Mutations in a minibinder against an Elizabethkingia head decoration protein

The starting design is a 69-residue minibinder that lays two helices against the loops and strands of a head decoration protein from Elizabethkingia.

Target sequence: MKQINSNYEAGRQIVVFDEIVTTLPGGAHVERGGAIARFTDGILPAGTAIVKDDADLYQVLAADATAFDDVVGLTSHDVAIDDFPLVAVVTGGTFRVDAVPAFEKTHVVDIKKAVPTLISH

Starting binder sequence: SFFQDMIDEMINEILRNLSYRIVPLAEKKRANGGELPPEERAELDRLYEIFDEVFAFRDERKAARAAAQ

Folding the sequences together gives this model.
Amino acid sequence: MKQINSNYEAGRQIVVFDEIVTTLPGGAHVERGGAIARFTDGILPAGTAIVKDDADLYQVLAADATAFDDVVGLTSHDVAIDDFPLVAVVTGGTFRVDAVPAFEKTHVVDIKKAVPTLISH
Amino acid sequence: SFFQDMIDEMINEILRNLSYRIVPLAEKKRANGGELPPEERAELDRLYEIFDEVFAFRDERKAARAAAQ
């Protein structure tokens, strides 16, 4: 029952996922500098797009990104950046477009092309 | 070139090894409500400082190599 607890950890009460089917095994080591640069209040919100890099590491999708081919999924829960590096990432499931961060909402078509196992409402 | 590819591979291996050392400490901190013994907290802070510097260096190299192509 991940949904209930994650909604309160970040001080937000937002439901992003109606169904989580698959996640990255073991979570993702997400590089914190990019997360801080994008989310200055120190909370990585649920529904944030995560991209893979060369070192078996992951990065938050940059706020000025123009390419989405390396997106692997969306974060499942709000996560305090002080609690990095392991972040749970959903690679398949059903999510609410209006509940994800604004940048992901704007680019939902491209994100869904990169991760076709994600279904949006 | 071969040498530039070798250097980038070494940098990625350094980042992987730092991640291997950081993750258990960071997870222990999270499990303990944000607290670690002072020695472990100092080690975690030092590892993150190094990780962030190496990561920034890798980004600079990627940009420089892309511009040279």

On the binder's first helix, N12 and R16 rest against target A55, L15 against L57, and S19 against H29, while I22, V23 and A26 cover the target loop at P85 and L86. The second helix presents Y48, F51 and F55 to the target, with salt bridges from binder D52 to target R32 and from binder R58 to target D53. All structures and changes in binding described here are computed, and none has been checked by experiment.

D52P, compared with the starting design, is predicted to reduce affinity for the target. Binder D52 pairs with target R32, although it also lies near the like charge of E31. Proline removes the carboxylate and tends to distort a helix, and either effect could matter. The variant cannot be placed reliably, so its contacts are unknown.

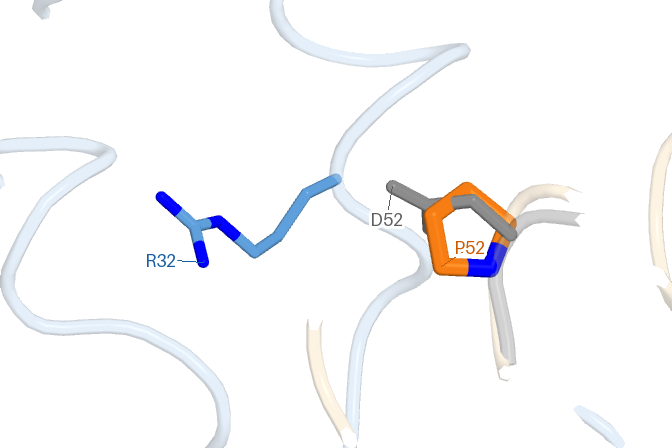
D52P is shown near target R32, with the old side chain in gray, the new one in orange and target residues in blue. Throughout, dashed lines are the polar contacts of just the one model drawn; only those that persist from model to model count as bonds in the text.

The S19K variant's predicted engagement with the target intensifies greatly. Serine hydrogen-bonds to target H29, whereas lysine reaches the backbone of D56 and lies along L57 and F84. Binder I22 and V23 move from target P85 and L86 onto F84, and binder E27 takes up a hydrogen bond to H29. Lysine's long hydrocarbon stem and charged tip plausibly suit a nonpolar patch beside an acidic loop. S19K becomes the best design so far.

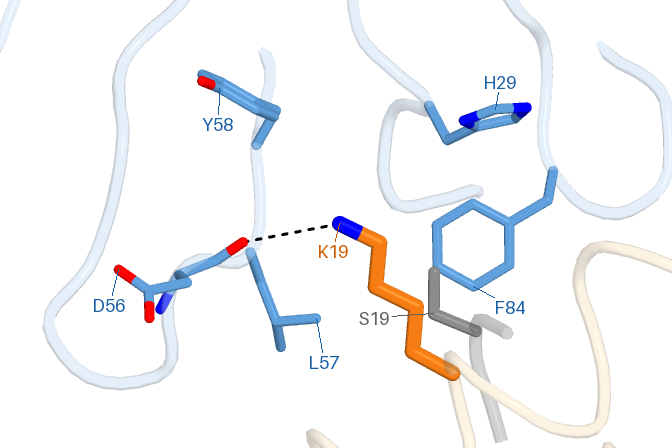
S19K is shown with target H29, D56, L57, Y58 and F84.

Per the model, E27Y+K29R probably lowers affinity sharply. Tyrosine gives up the hydrogen bond from binder E27 to target H29 and finds no lasting partner, while arginine keeps the salt bridge that binder K29 makes with target D83. The lost bond is the more obvious suspect, but the mutations are not tested separately.

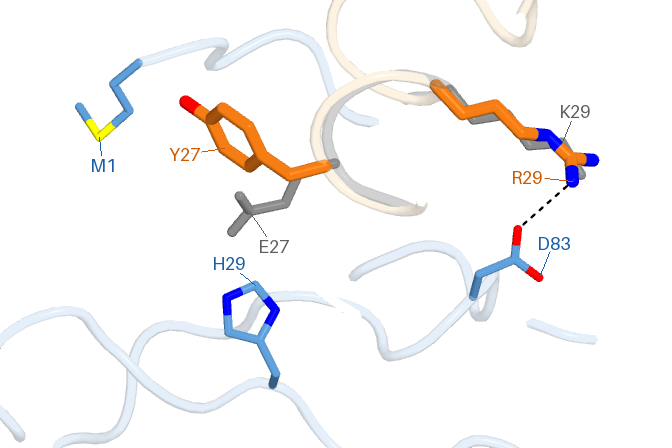
E27Y+K29R is shown with target M1, H29 and D83.

N12T+V23H is expected to bind much more weakly than the best design so far. Binder N12 rests on target D54 and A55, and V23 on H29 and F84. A larger, polar histidine may fit poorly between those rings, and threonine is less favorable in a helix than many residues. With no dependable pose for the variant, neither explanation can be checked.

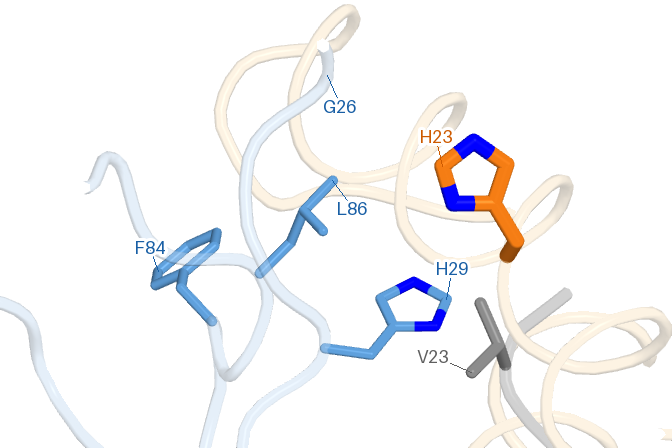
V23H is shown with target G26, H29, F84 and L86.

With R58E, modelled engagement likely fades markedly. In the best design so far, binder R58 forms salt bridges with target D53 and D54. Glutamate would bring a negative charge to these aspartates, replacing attraction with repulsion, although the variant's own placement is too uncertain to show this directly.

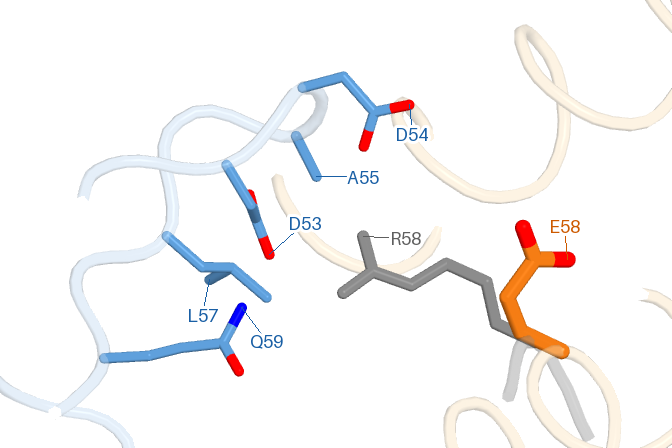
R58E, laid onto the earlier design's pose, is shown with target D53, D54, A55, L57 and Q59.

According to the model, R16E+K19Q probably causes a large drop in affinity. Binder R16 hydrogen-bonds to the backbone of target D54 and A55 and pairs with D56; glutamate keeps only the packing on A55 and sets a like charge near D56. Glutamine at 19 still touches L57 and F84 but loses the bond to the D56 backbone. Both mutations remove positive charge beside an acidic loop, and their shares of the loss cannot be separated.

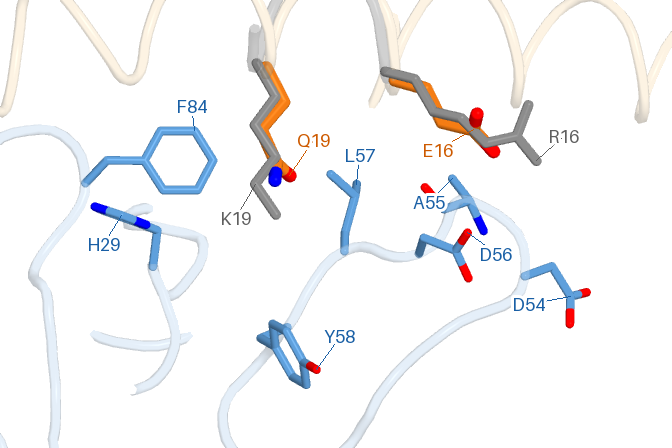
R16E+K19Q is shown with target H29, D54, A55, D56, L57, Y58 and F84.

N12W+Y48E is predicted to reduce affinity substantially. Tryptophan at 12 retains target A55 but not D54, and neighboring R16 loses its links to D54 and D56. Binder Y48 lies against target R32, D83 and F84 and bonds to the D83 backbone. Glutamate there gains a salt bridge with R32, but leaves F84 and sits close to the negative D83. Either site could account for the decline.

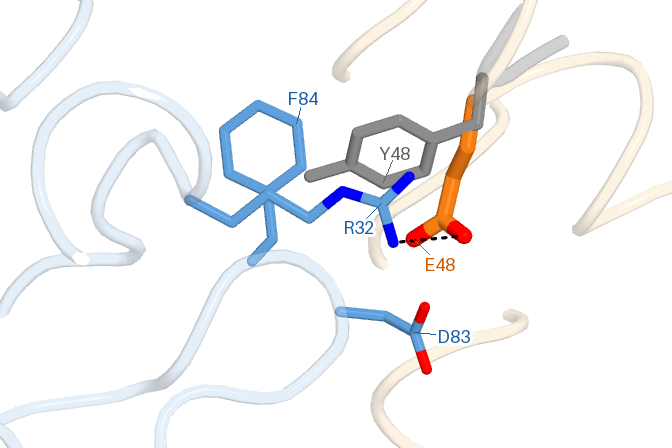
Y48E is shown with target R32, D83 and F84.

The R58F variant's computed engagement falls steeply. Phenylalanine cannot replace the salt bridges to target D53 and D54 and makes no persistent contact. The binder also shifts, with R16 losing target A55 and D56, and Y48 losing its bond to D83. Because this mutation introduces no repelling charge, it suggests that the arginine actively helps to hold the binder in place.

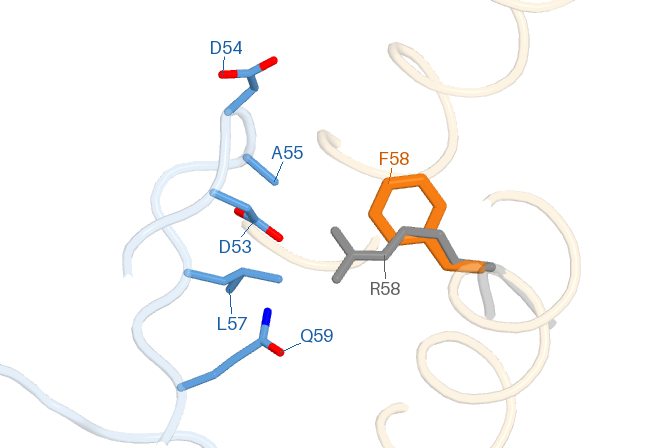
R58F is shown with target D53, D54, A55, L57 and Q59.

Per the model, R30L+R58H probably lowers affinity by a wide margin. Binder R30 pairs with target D82 and bonds to the F84 backbone, and leucine does neither. Histidine at 58, shorter than arginine and mostly neutral, only grazes D53. A new salt bridge from binder K29 to D82 appears not to compensate. Since other changes at 58 are costly alone, the importance of R30 remains open.

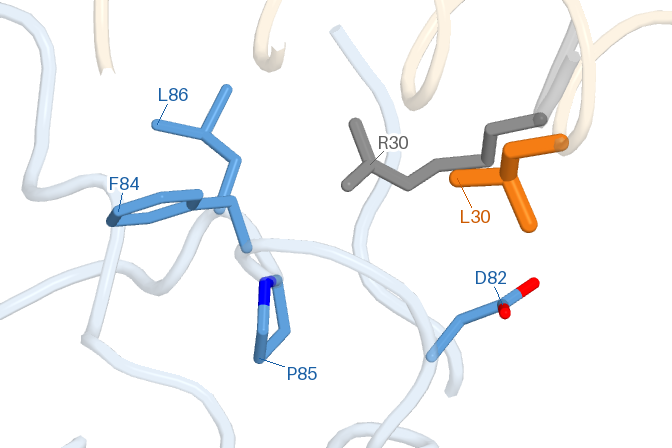
R30L is shown with target D82, F84, P85 and L86.

K19N, set against the best design so far, is predicted to weaken binding greatly. Asparagine still touches target L57 and F84 but does not bond to the D56 backbone. Touching the nonpolar patch is apparently insufficient, and lysine's reach, its charge or both seem to be needed.

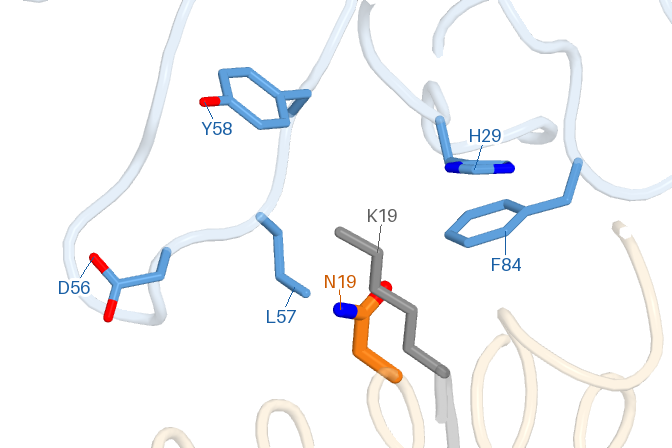
K19N is shown with target H29, D56, L57, Y58 and F84.

With Y48L, predicted engagement likely intensifies. Leucine stays against target R32 and D83 but gives up tyrosine's contact with F84 and its bond to the D83 backbone. Binder N12 and R16 also lose links to target D54 and D56. These losses do not explain the gain, though a smaller side chain that favors helices may sit more comfortably here. Y48L is carried forward alongside S19K.

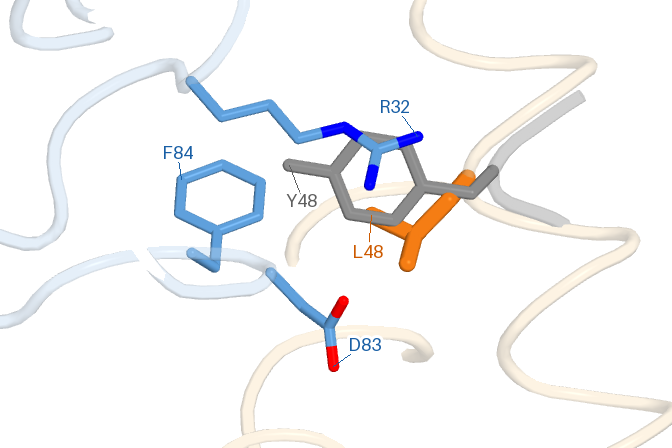
Y48L is shown with target R32, D83 and F84.

The model indicates that I22V probably leaves affinity about the same. Valine, one carbon smaller, packs against target F84 as isoleucine does, while binder V23 gains contact with that ring and R16 bonds to the D54 backbone. Either branched nonpolar residue seems adequate, and I22 is retained.

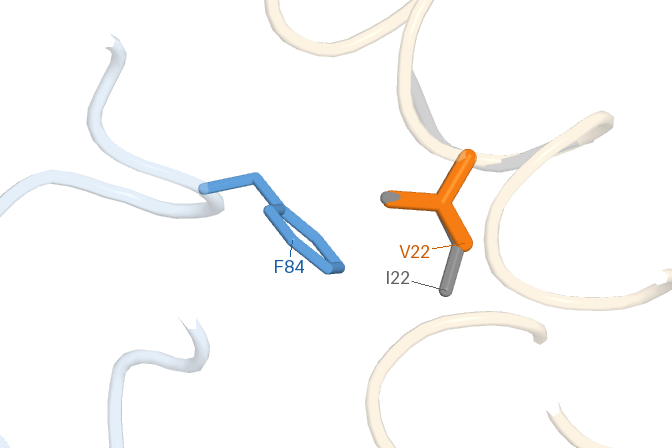
I22V is shown with target F84.

R16K is predicted to preserve affinity for the target. In the best design so far, binder R16 simply rests on target A55, and lysine does likewise while keeping a positive charge near the acidic loop. Arginine's particular head group therefore seems dispensable, but the mutation offers no clear advantage and is not kept.

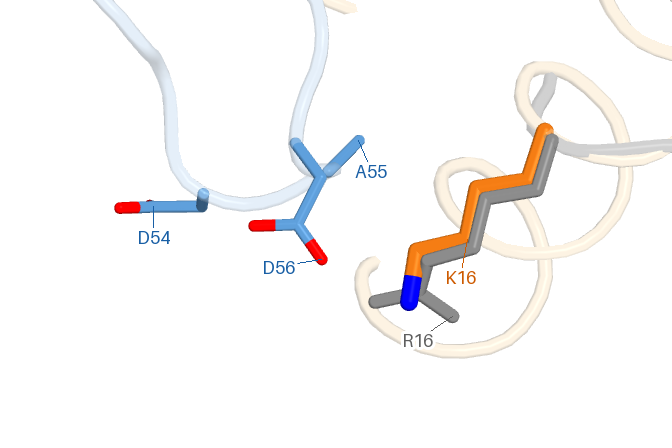
R16K is shown with target D54, A55 and D56.

The R58Y variant's modelled engagement fades considerably. Tyrosine hydrogen-bonds to target D53 in place of arginine's salt bridges to D53 and D54. Binder K62 also loses its pairing with D54, and K19 leaves L57. Together with the earlier substitutions here, this suggests that a neutral hydrogen bond is a poor substitute for a positive charge.

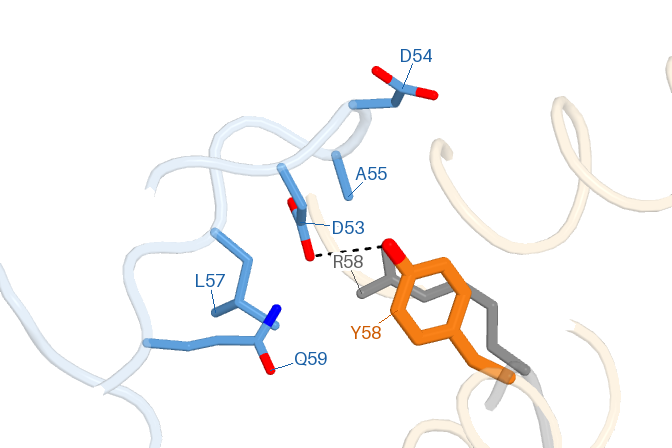
R58Y is shown with target D53, D54, A55, L57 and Q59.

Per the model, K19L probably lowers affinity. Leucine keeps target F84 but loses L57, as does binder L15, while binder L48 and D52 both part from target R32. In this background K19 no longer shows its bond to the D56 backbone, so that bond cannot be its whole advantage. Its length and charge may help to seat both helices.

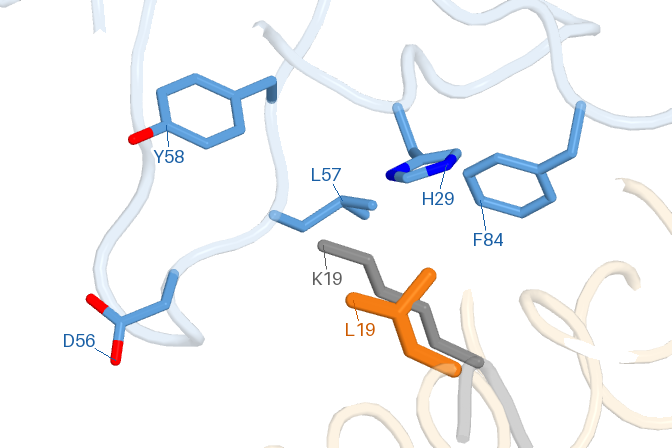
K19L is shown with target H29, D56, L57, Y58 and F84.

E27D+D59K, compared with the best design so far, is predicted to enhance affinity. The shorter aspartate at 27 keeps the hydrogen bond to target H29 and also packs against it, although binder L48 loses contact with R32. Binder position 59 has no stable partner before or after, but its charge reversal could suit the acidic target surface from a distance. Neither mutation can be credited alone, and both are kept.

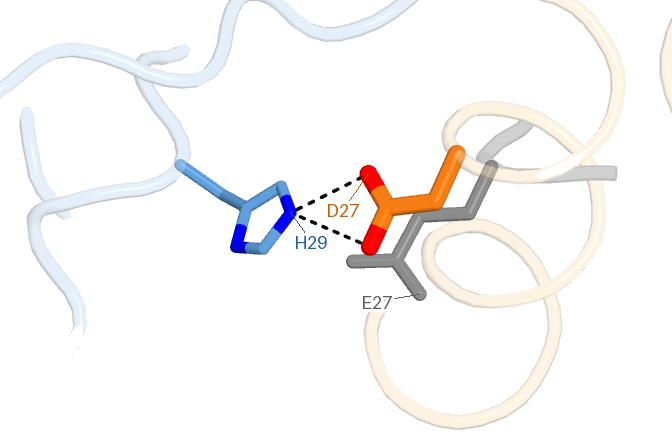
E27D is shown with target H29.

The best design overall is S19K+E27D+Y48L+D59K. It has a confidently modelled interface and is predicted to bind far better than the starting design.

Final binder sequence: SFFQDMIDEMINEILRNLKYRIVPLADKKRANGGELPPEERAELDRLLEIFDEVFAFRKERKAARAAAQ

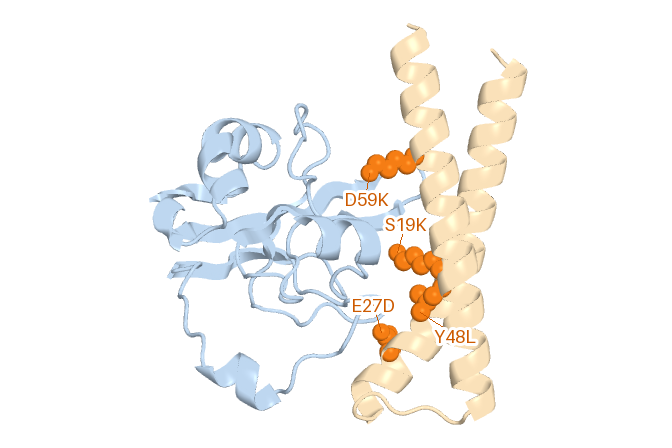
The final complex is shown with the target in pale blue, the binder in pale orange and side chains that differ from the start as orange spheres.

The predictions favor a binder that covers a nonpolar patch and brings positive charge to the acidic residues around it. The clearest preferences are for lysine at binder position 19, spanning target L57 and F84, and arginine at 58, pairing with target D53 and D54. Binder L15, I22, F51 and F55 complete the packing around L57 and F84, with valine also acceptable at 22. Position 16 accepts arginine or lysine, and leucine is preferred to tyrosine at 48. More tentatively, the models support an acidic hydrogen-bond partner at 27 for target H29, basic residues at 29 and 30 for target D83 and D82, and an aspartate at 52 for target R32.

The predictions disfavor shorter, uncharged residues at 19, aromatic or acidic residues at 58, and proline at 52. Acidic residues at 16 and 48 and bulky rings at 12, 23 and 27 also warrant caution, although the evidence against them comes only from paired mutations.